The target was a YciI family protein from Mucilaginibacter.

Target sequence: MQYIVTGYDFTDEGAVQRRLNVRPHHLDFARATKAAGNLISAAAILNEEGNAVGSVMFLQFETEEELNAWKSAEPYVTQGVWETVDVKPARVADL

Starting nanobody, numbered sequentially along the chain: QVQLVESGGGSVQAGGSLRLSCVASGDTDSVYAYGWFRQAPGKEREGVAALFGFPGVTYYADSVKGRFTVSLDNAKNTVYLQMNSLKPEDTALYYCAAQKPLNFKLLRPSAYDYWGQGTQVTVSA

Here is the predicted structure of the unmutated complex.
């Protein structure tokens, strides 16, 4: 099953610096997730000023339990970068 | 390049408790999960418990939920399995395993790359 996962950052005064501090860990985990075959693509969501305010990730897992394991370990979740996480089942176009 | 050494196995009466230890050494900084597996005579190796990610989330087979607890002491690089309310059906050779390439199938033996030699747990009626 494929998923669109959208994380929306917190908006408190520390949120931007927290995303910057956690980003190396997030990227390491994302690279490992891609090497495992579970990450299709990812992007930062930018505001009008070009600053990151969220993330979108295209993921794939055989079971919802695997998706939940990923979510439990994602550094932007565990270290409070994303305030909310939206999960939608998806069919990623084969381009 | 990860070595795992289990200890703490033994014989106990049904209803008793044991704590297994697994000391991990070598290149442990890139381990994504530690798991406990068991194999009874004539049966396939099955997942018992896993600790995944950082700071670590725990997973358990249904047959051991509420009775077993997996934990990690980072300072000692030691993974524990606390086994309470033991039953004769828990009798098996218990293995510690470590996962370096990330794999989200946390209770599947095929998701783990490094294995210890095992420690025997025997639970008598």
């Amino acid at each position: 099953m494929q998923y669109i996962v959208t994380g929306y950052d917190f908006t408190d005064e520390g949120a931007v610096q927290r995303r910057l501090n956690v980003r190396p860990h997030h990227l390491d985990f994302a690279r490992a997730t891609k090497a495992a075959g579970n990450l299709i693509s990812a992007a930062a969501i930018l505001n009008e000023e070009g600053n990151a305010v969220g993330s979108v990730m295209f993921l794939q897992f055989e079971t919802e339990e695997e998706l939940n394991a990923w979510k439990s370990a994602e550094p932007y979740v565990t270290q409070g970068v994303w305030e909310t996480v939206d999960v939608k089942p998806a069919r990623v176009a084969d381009l | 390049q990860v070595q795992l050494v289990e200890s703490g196995g033994g014989s106990v009466q049904a209803g008793g408790s044991l704590r297994l230890s697994c000391v991990a050494s070598g290149d442990t900084d890139s381990v994504y999960a530690y798991g406990w597996f068991r194999q009874a005579p004539g049966k396939e190796r099955e997942g018992v418990a896993a600790l995944f990610g950082f700071p670590g989330v725990t997973y358990y087979a249904d047959s051991v939920k509420g009775r077993f607890t997996v934990s990690l002491d980072n300072a000692k690089n030691t993974v524990y399995l606390q086994m309470n309310s033991l039953k004769p059906e828990d009798t098996a050779l218990y293995y510690c395993a470590a996962q370096k390439p990330l794999n989200f199938k946390l209770l599947r033996p095929s998701a783990y790359d490094y294995w210890g030699q095992g420690t025997q747990v025997t639970v008598s009626a």

All structures and effects on binding described here came from computation rather than measurement.

The first mutant combined the nanobody edits V57→D, L102→H and F104→M. V57 in CDR2 had rested against target S72. In CDR3, L102 had touched target F29, A32 and T33, and F104 had nestled among F29, T33, N38, F61, E66, A69 and W70. In silico, the edits sharply lowered affinity, and the starting design remained the reference. No reliable pose emerged. More polar side chains and the loss of the phenyl ring may have suited this largely hydrophobic site poorly.

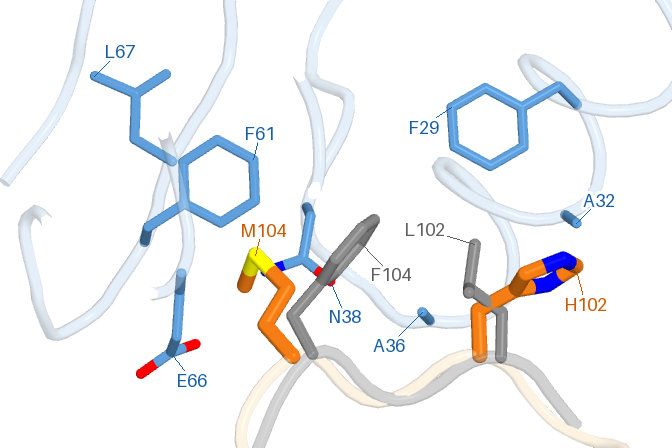
F104→M and L102→H laid onto the reference pose near target F29, A32, N38, F61 and E66, with old side chains gray, new ones orange and target residues blue. The close-ups each come from a single predicted structure, whose polar contacts are dashed; the text counts only contacts that most of the models share.

The next mutant carried Y32→W in CDR1 and G53→V in CDR2. Binder Y32 had touched target A32, while G53 had only grazed A73. The pair made for a better predicted binder, which became the reference. W32 reached target F29 as well as A32, whereas V53 made no lasting contact. Binder P55 gained target A73 and T78, and F52 lost A69. The broader indole plausibly covered more hydrophobic surface, although neither edit was tested alone.

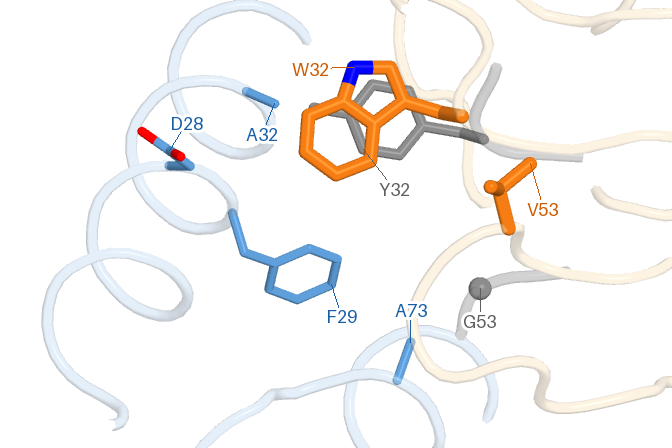
Y32→W and G53→V beside target D28, F29, A32 and A73.

L102→W and F104→M altered the leucine lying against target F29 and A32 and the phenylalanine in the pocket lined by F29, F61 and W70. This variant was predicted to bind far less strongly and was dropped. Its placement on the target was uncertain. Both new residues were hydrophobic, suggesting that shape mattered as well as nonpolar character.

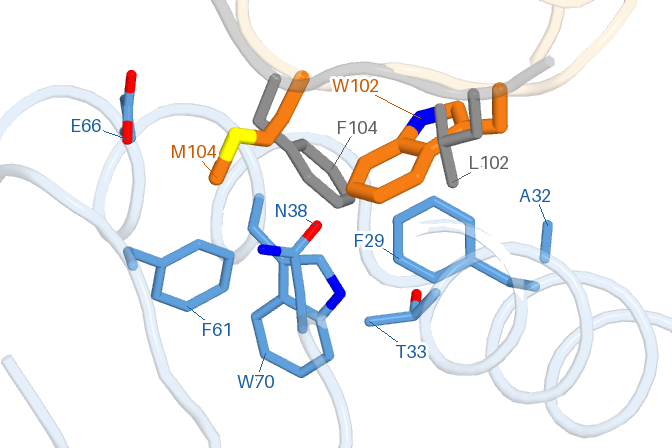
F104→M and L102→W with target F29, A32, T33, F61 and W70.

F52→I, F54→L and L102→D were introduced together. Binder F52 had leaned on target A73, F54 had brushed P75 and Q79, and L102 had contacted F29 and A32. In silico, affinity fell steeply, and the reference stood. The complex could not be modelled with confidence. A carboxylate facing nonpolar F29 and A32 would be costly to desolvate, but the CDR2 edits may also have contributed.

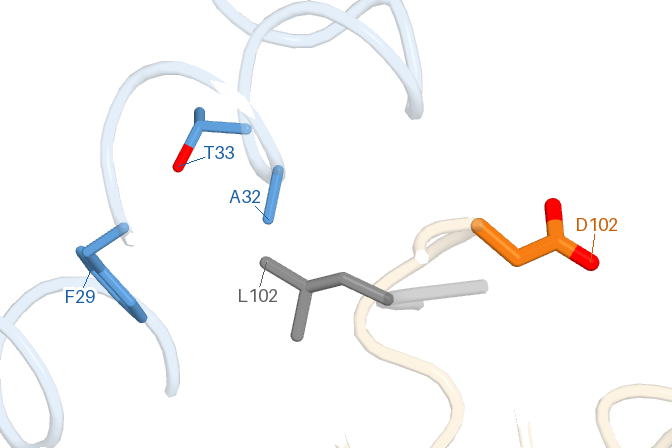
L102→D near target F29, A32 and T33.

Another mutant combined F52→D, F104→M and L106→F. Binder F52 had met target A73, F104 had occupied the aromatic pocket, and L106 in CDR3 had skimmed A69. The combination made for a much worse predicted binder and was set aside. No dependable binding mode was found. Removing the rings at 52 and 104, one in exchange for a charge, likely gave up hydrophobic contact that the new ring at 106 could not replace.

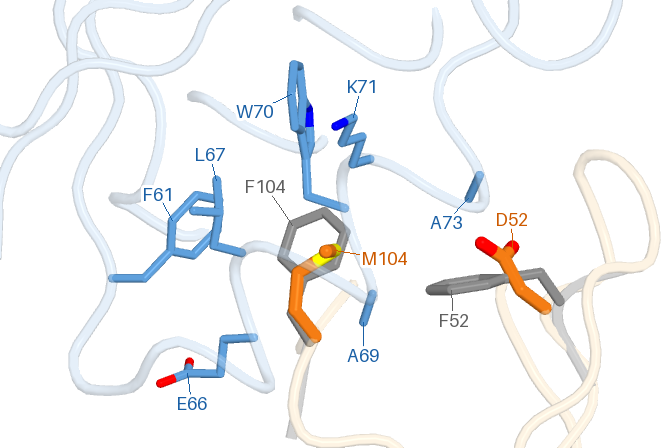
F104→M and F52→D laid onto the reference pose near target F61, E66, A69, W70 and A73.

F54→Q changed a CDR2 residue that had made only glancing contact with target P75 and Q79. The variant was predicted to bind more strongly and became the reference. Q54 lightly touched target A73, and binder F52 recovered its contact with A69. A polar amide may have suited this peripheral position better than a little-used aromatic ring, allowing the loop to settle.

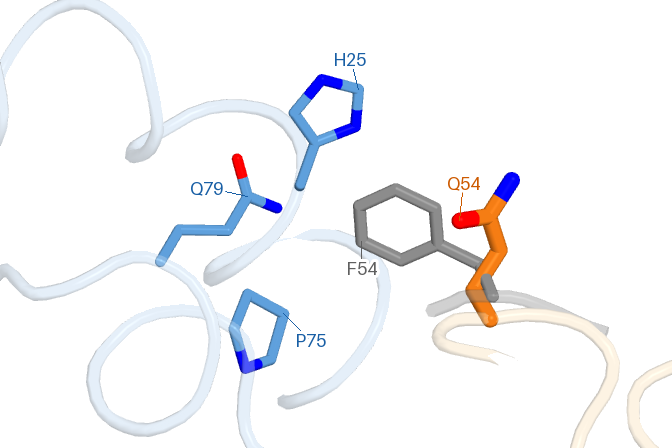
F54→Q with target H25, P75 and Q79.

L106→M replaced the leucine at the edge of target A69. In silico, the edit left affinity essentially unaltered, and it was not kept. M106 brushed A69 just as lightly, consistent with an exchange between similarly sized hydrophobic side chains at the rim.

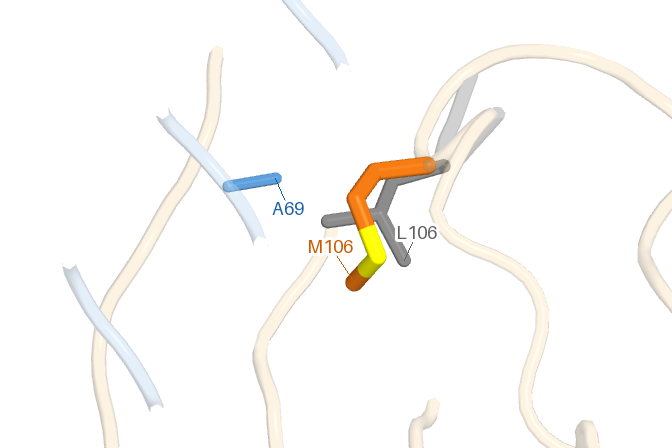
L106→M next to target A69.

P101→K replaced a CDR3 proline that had no persistent contact with the target. The edit made for a better predicted binder and entered the reference. K101 also stayed clear of the target, and binder P55 lost its contact with A73. The contacts did not explain the gain, though removing proline may have relaxed the loop bearing L102 and F104.

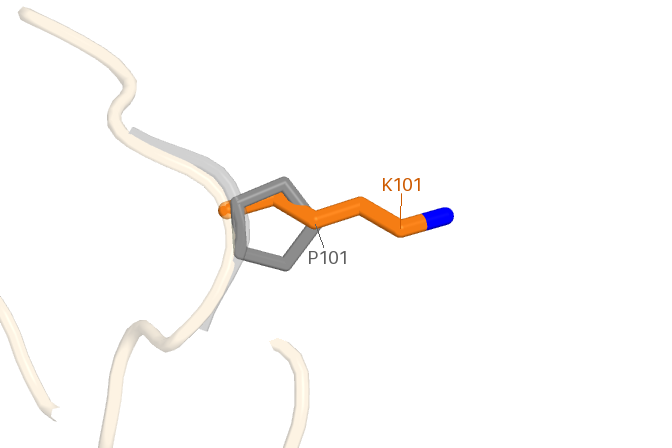
P101→K, with no target residue close enough to be drawn.

Y59→I, F104→M and K105→L were tested jointly. Y59 in CDR2 had lain against target A69 and hydrogen-bonded to S72, F104 had filled its pocket, and K105 had formed salt bridges with target E62 and E66. The variant was computed to bind far more weakly and was discarded. It yielded no trustworthy pose. Isoleucine and leucine could supply neither the hydrogen bond nor the positive charge. F104→M had again accompanied a large predicted loss, but always alongside other edits.

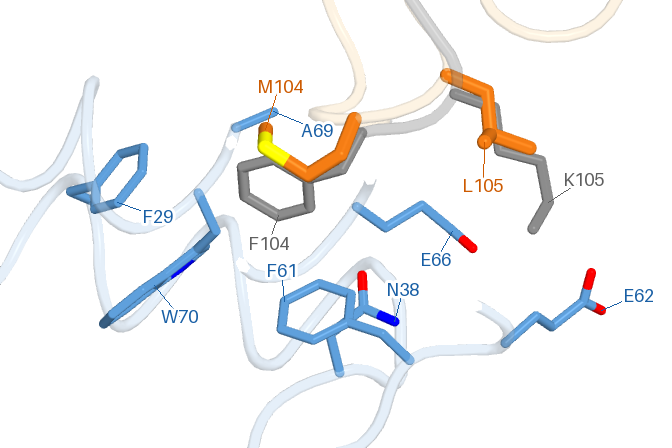
F104→M and K105→L among target F29, F61, E62, E66 and W70.

Y59→H exchanged the tyrosine that touched target A69 and hydrogen-bonded to S72. In silico, affinity stayed about the same, so the reference retained tyrosine. H59 preserved both interactions, and binder L106 drew closer to A69. A smaller ring with a polar group apparently served equally well.

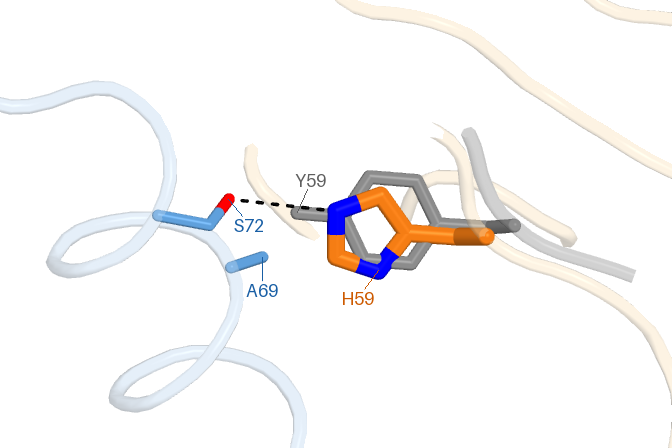
Y59→H with target A69 and S72.

The next mutant combined V57→T, the reversion K101→P and L102→F. Binder V57 had touched target S72, K101 had no steady partner, and L102 had rested against F29 and A32. The set made for a far worse predicted binder and was not adopted. Its pose remained unresolved. Proline at 101 had been compatible with earlier poses and threonine resembles valine in size, so suspicion fell mainly on a poor fit of the ring at 102.

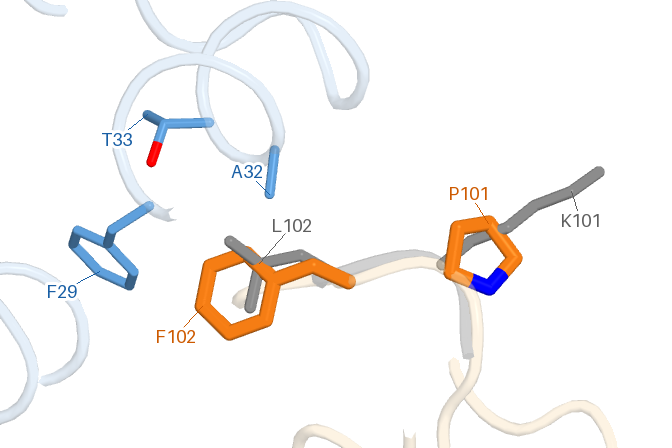
L102→F and K101→P, shown with target F29, A32 and T33.

L106→F, now alone, enlarged the side chain that had grazed target A69. The variant was predicted to bind less strongly, and leucine was retained. F106 pressed more fully against A69, but binder F52 shifted from A69 to target F29, and K105 lost its salt bridge to E66. Unlike flexible methionine, the rigid ring seemed to gain contact at its neighbours' expense.

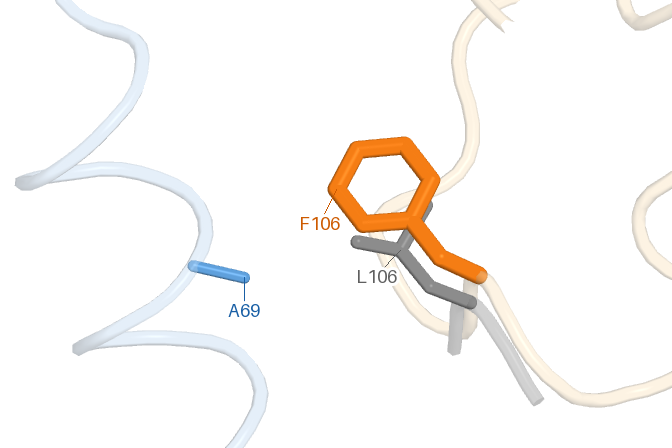
L106→F beside target A69.

V57→T and Y59→H were then combined with R108→K in CDR3. Binder V57 had touched target S72, Y59 had engaged A69 and S72, and R108 had made no stable contact. In silico, the edits raised affinity, and all three entered the reference. T57 stayed against S72 and added hydrogen bonds to it, including to its backbone. H59 kept tyrosine's interactions, K108 remained off the interface, and L106 settled against A69. Because Y59→H alone had been neutral, the threonine hydroxyl was the likeliest source of the gain, although it was never isolated.

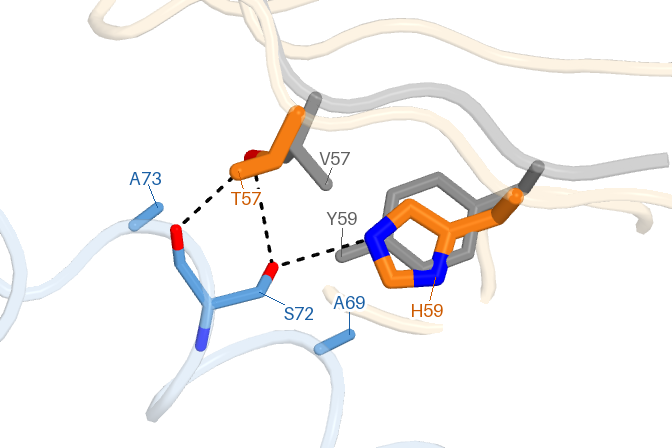
Y59→H and V57→T with target A69, S72 and A73.

F104→W enlarged the ring surrounded by target F29, T33, N38, F61, E66, A69 and W70. The edit made for a much worse predicted binder and was rejected. W104 still reached the aromatic residues but lost T33 and N38. In CDR2, T57 lost its hydrogen bonds to S72, F52 traded A69 for F29, and P55 regained A73. The indole was probably too bulky to sit as phenylalanine had, displacing the nanobody enough to disturb a second loop.

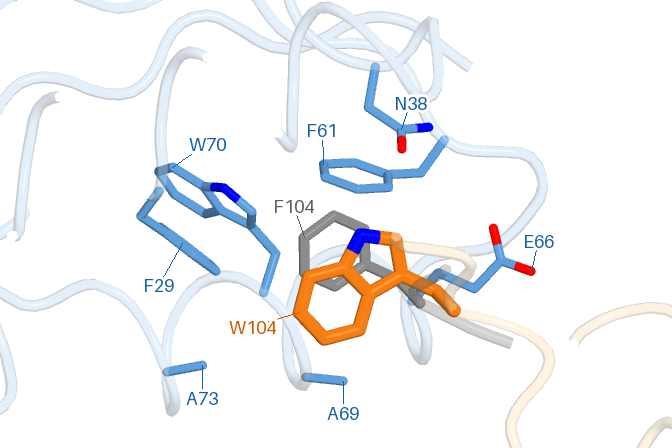
F104→W among target F29, N38, F61, E66, A69 and W70.

H59→I replaced the histidine that contacted target A69 and hydrogen-bonded to S72. The variant was expected to bind less strongly, so histidine stayed. I59 had no lasting target contact, T57 lost a hydrogen bond to S72, and L106 loosened from A69, although P55 gained A73. Tyrosine and histidine both offered a flat ring with a polar group, which this position appeared to need.

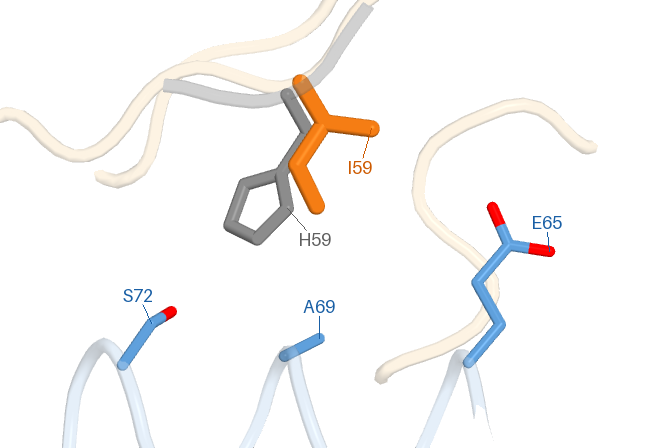
H59→I near target E65, A69 and S72.

Y34→M altered a CDR1 residue with no steady target contact. In silico, affinity was about unchanged, and the edit was not carried forward. M34 likewise stayed off the target, which may explain the tolerance. Binder K105 lost its salt bridge to E66 without an evident penalty.

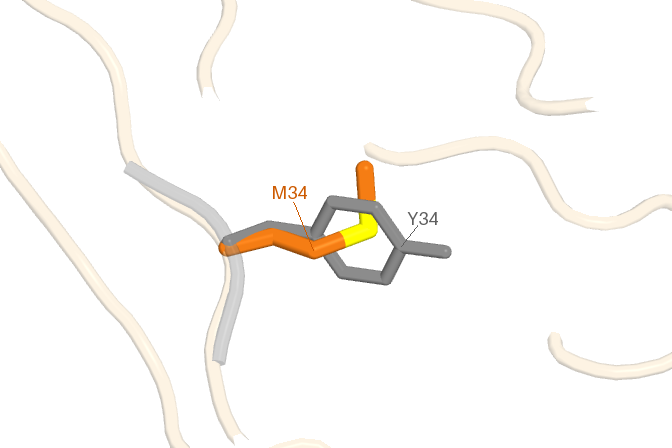
Y34→M, with no target residue near enough to be drawn.

The best design overall carried Y32→W, G53→V, F54→Q, V57→T, Y59→H, P101→K and R108→K. It had a confidently modelled interface and was predicted to bind far better than the starting nanobody.

Final sequence: QVQLVESGGGSVQAGGSLRLSCVASGDTDSVWAYGWFRQAPGKEREGVAALFVQPGTTHYADSVKGRFTVSLDNAKNTVYLQMNSLKPEDTALYYCAAQKKLNFKLLKPSAYDYWGQGTQVTVSA

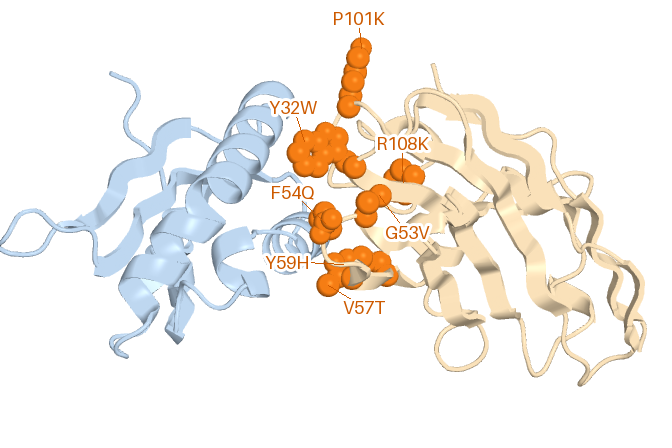
The final complex, with the target pale blue, the binder pale orange and side chains differing from the start as orange spheres.

The predictions favored an interface centred on binder F104, whose phenyl ring fitted among target F29, F61 and W70. Beside it, they favored hydrophobic cover of target F29 and A32 by binder W32 and L102, and a positive charge at 105 facing target E62 and E66. Along the helical surface bearing target A69, S72 and A73, they favored phenylalanine at 52, a small hydroxyl-bearing residue at 57, tyrosine or histidine at 59, and leucine or methionine at 106. Binder P55 added contact with target T78. At the periphery, glutamine was preferred to phenylalanine at 54 and lysine to proline at 101.

Single edits argued against tryptophan at 104, phenylalanine at 106 and isoleucine at 59. Methionine at 104, aspartate at 57 and every replacement of F52, L102 or K105 appeared only in combinations with large predicted losses, so the case against each was less certain. Overall, the predictions favored preserving the fit of the hydrophobic core and adding hydrogen bonds at its edge, around target S72.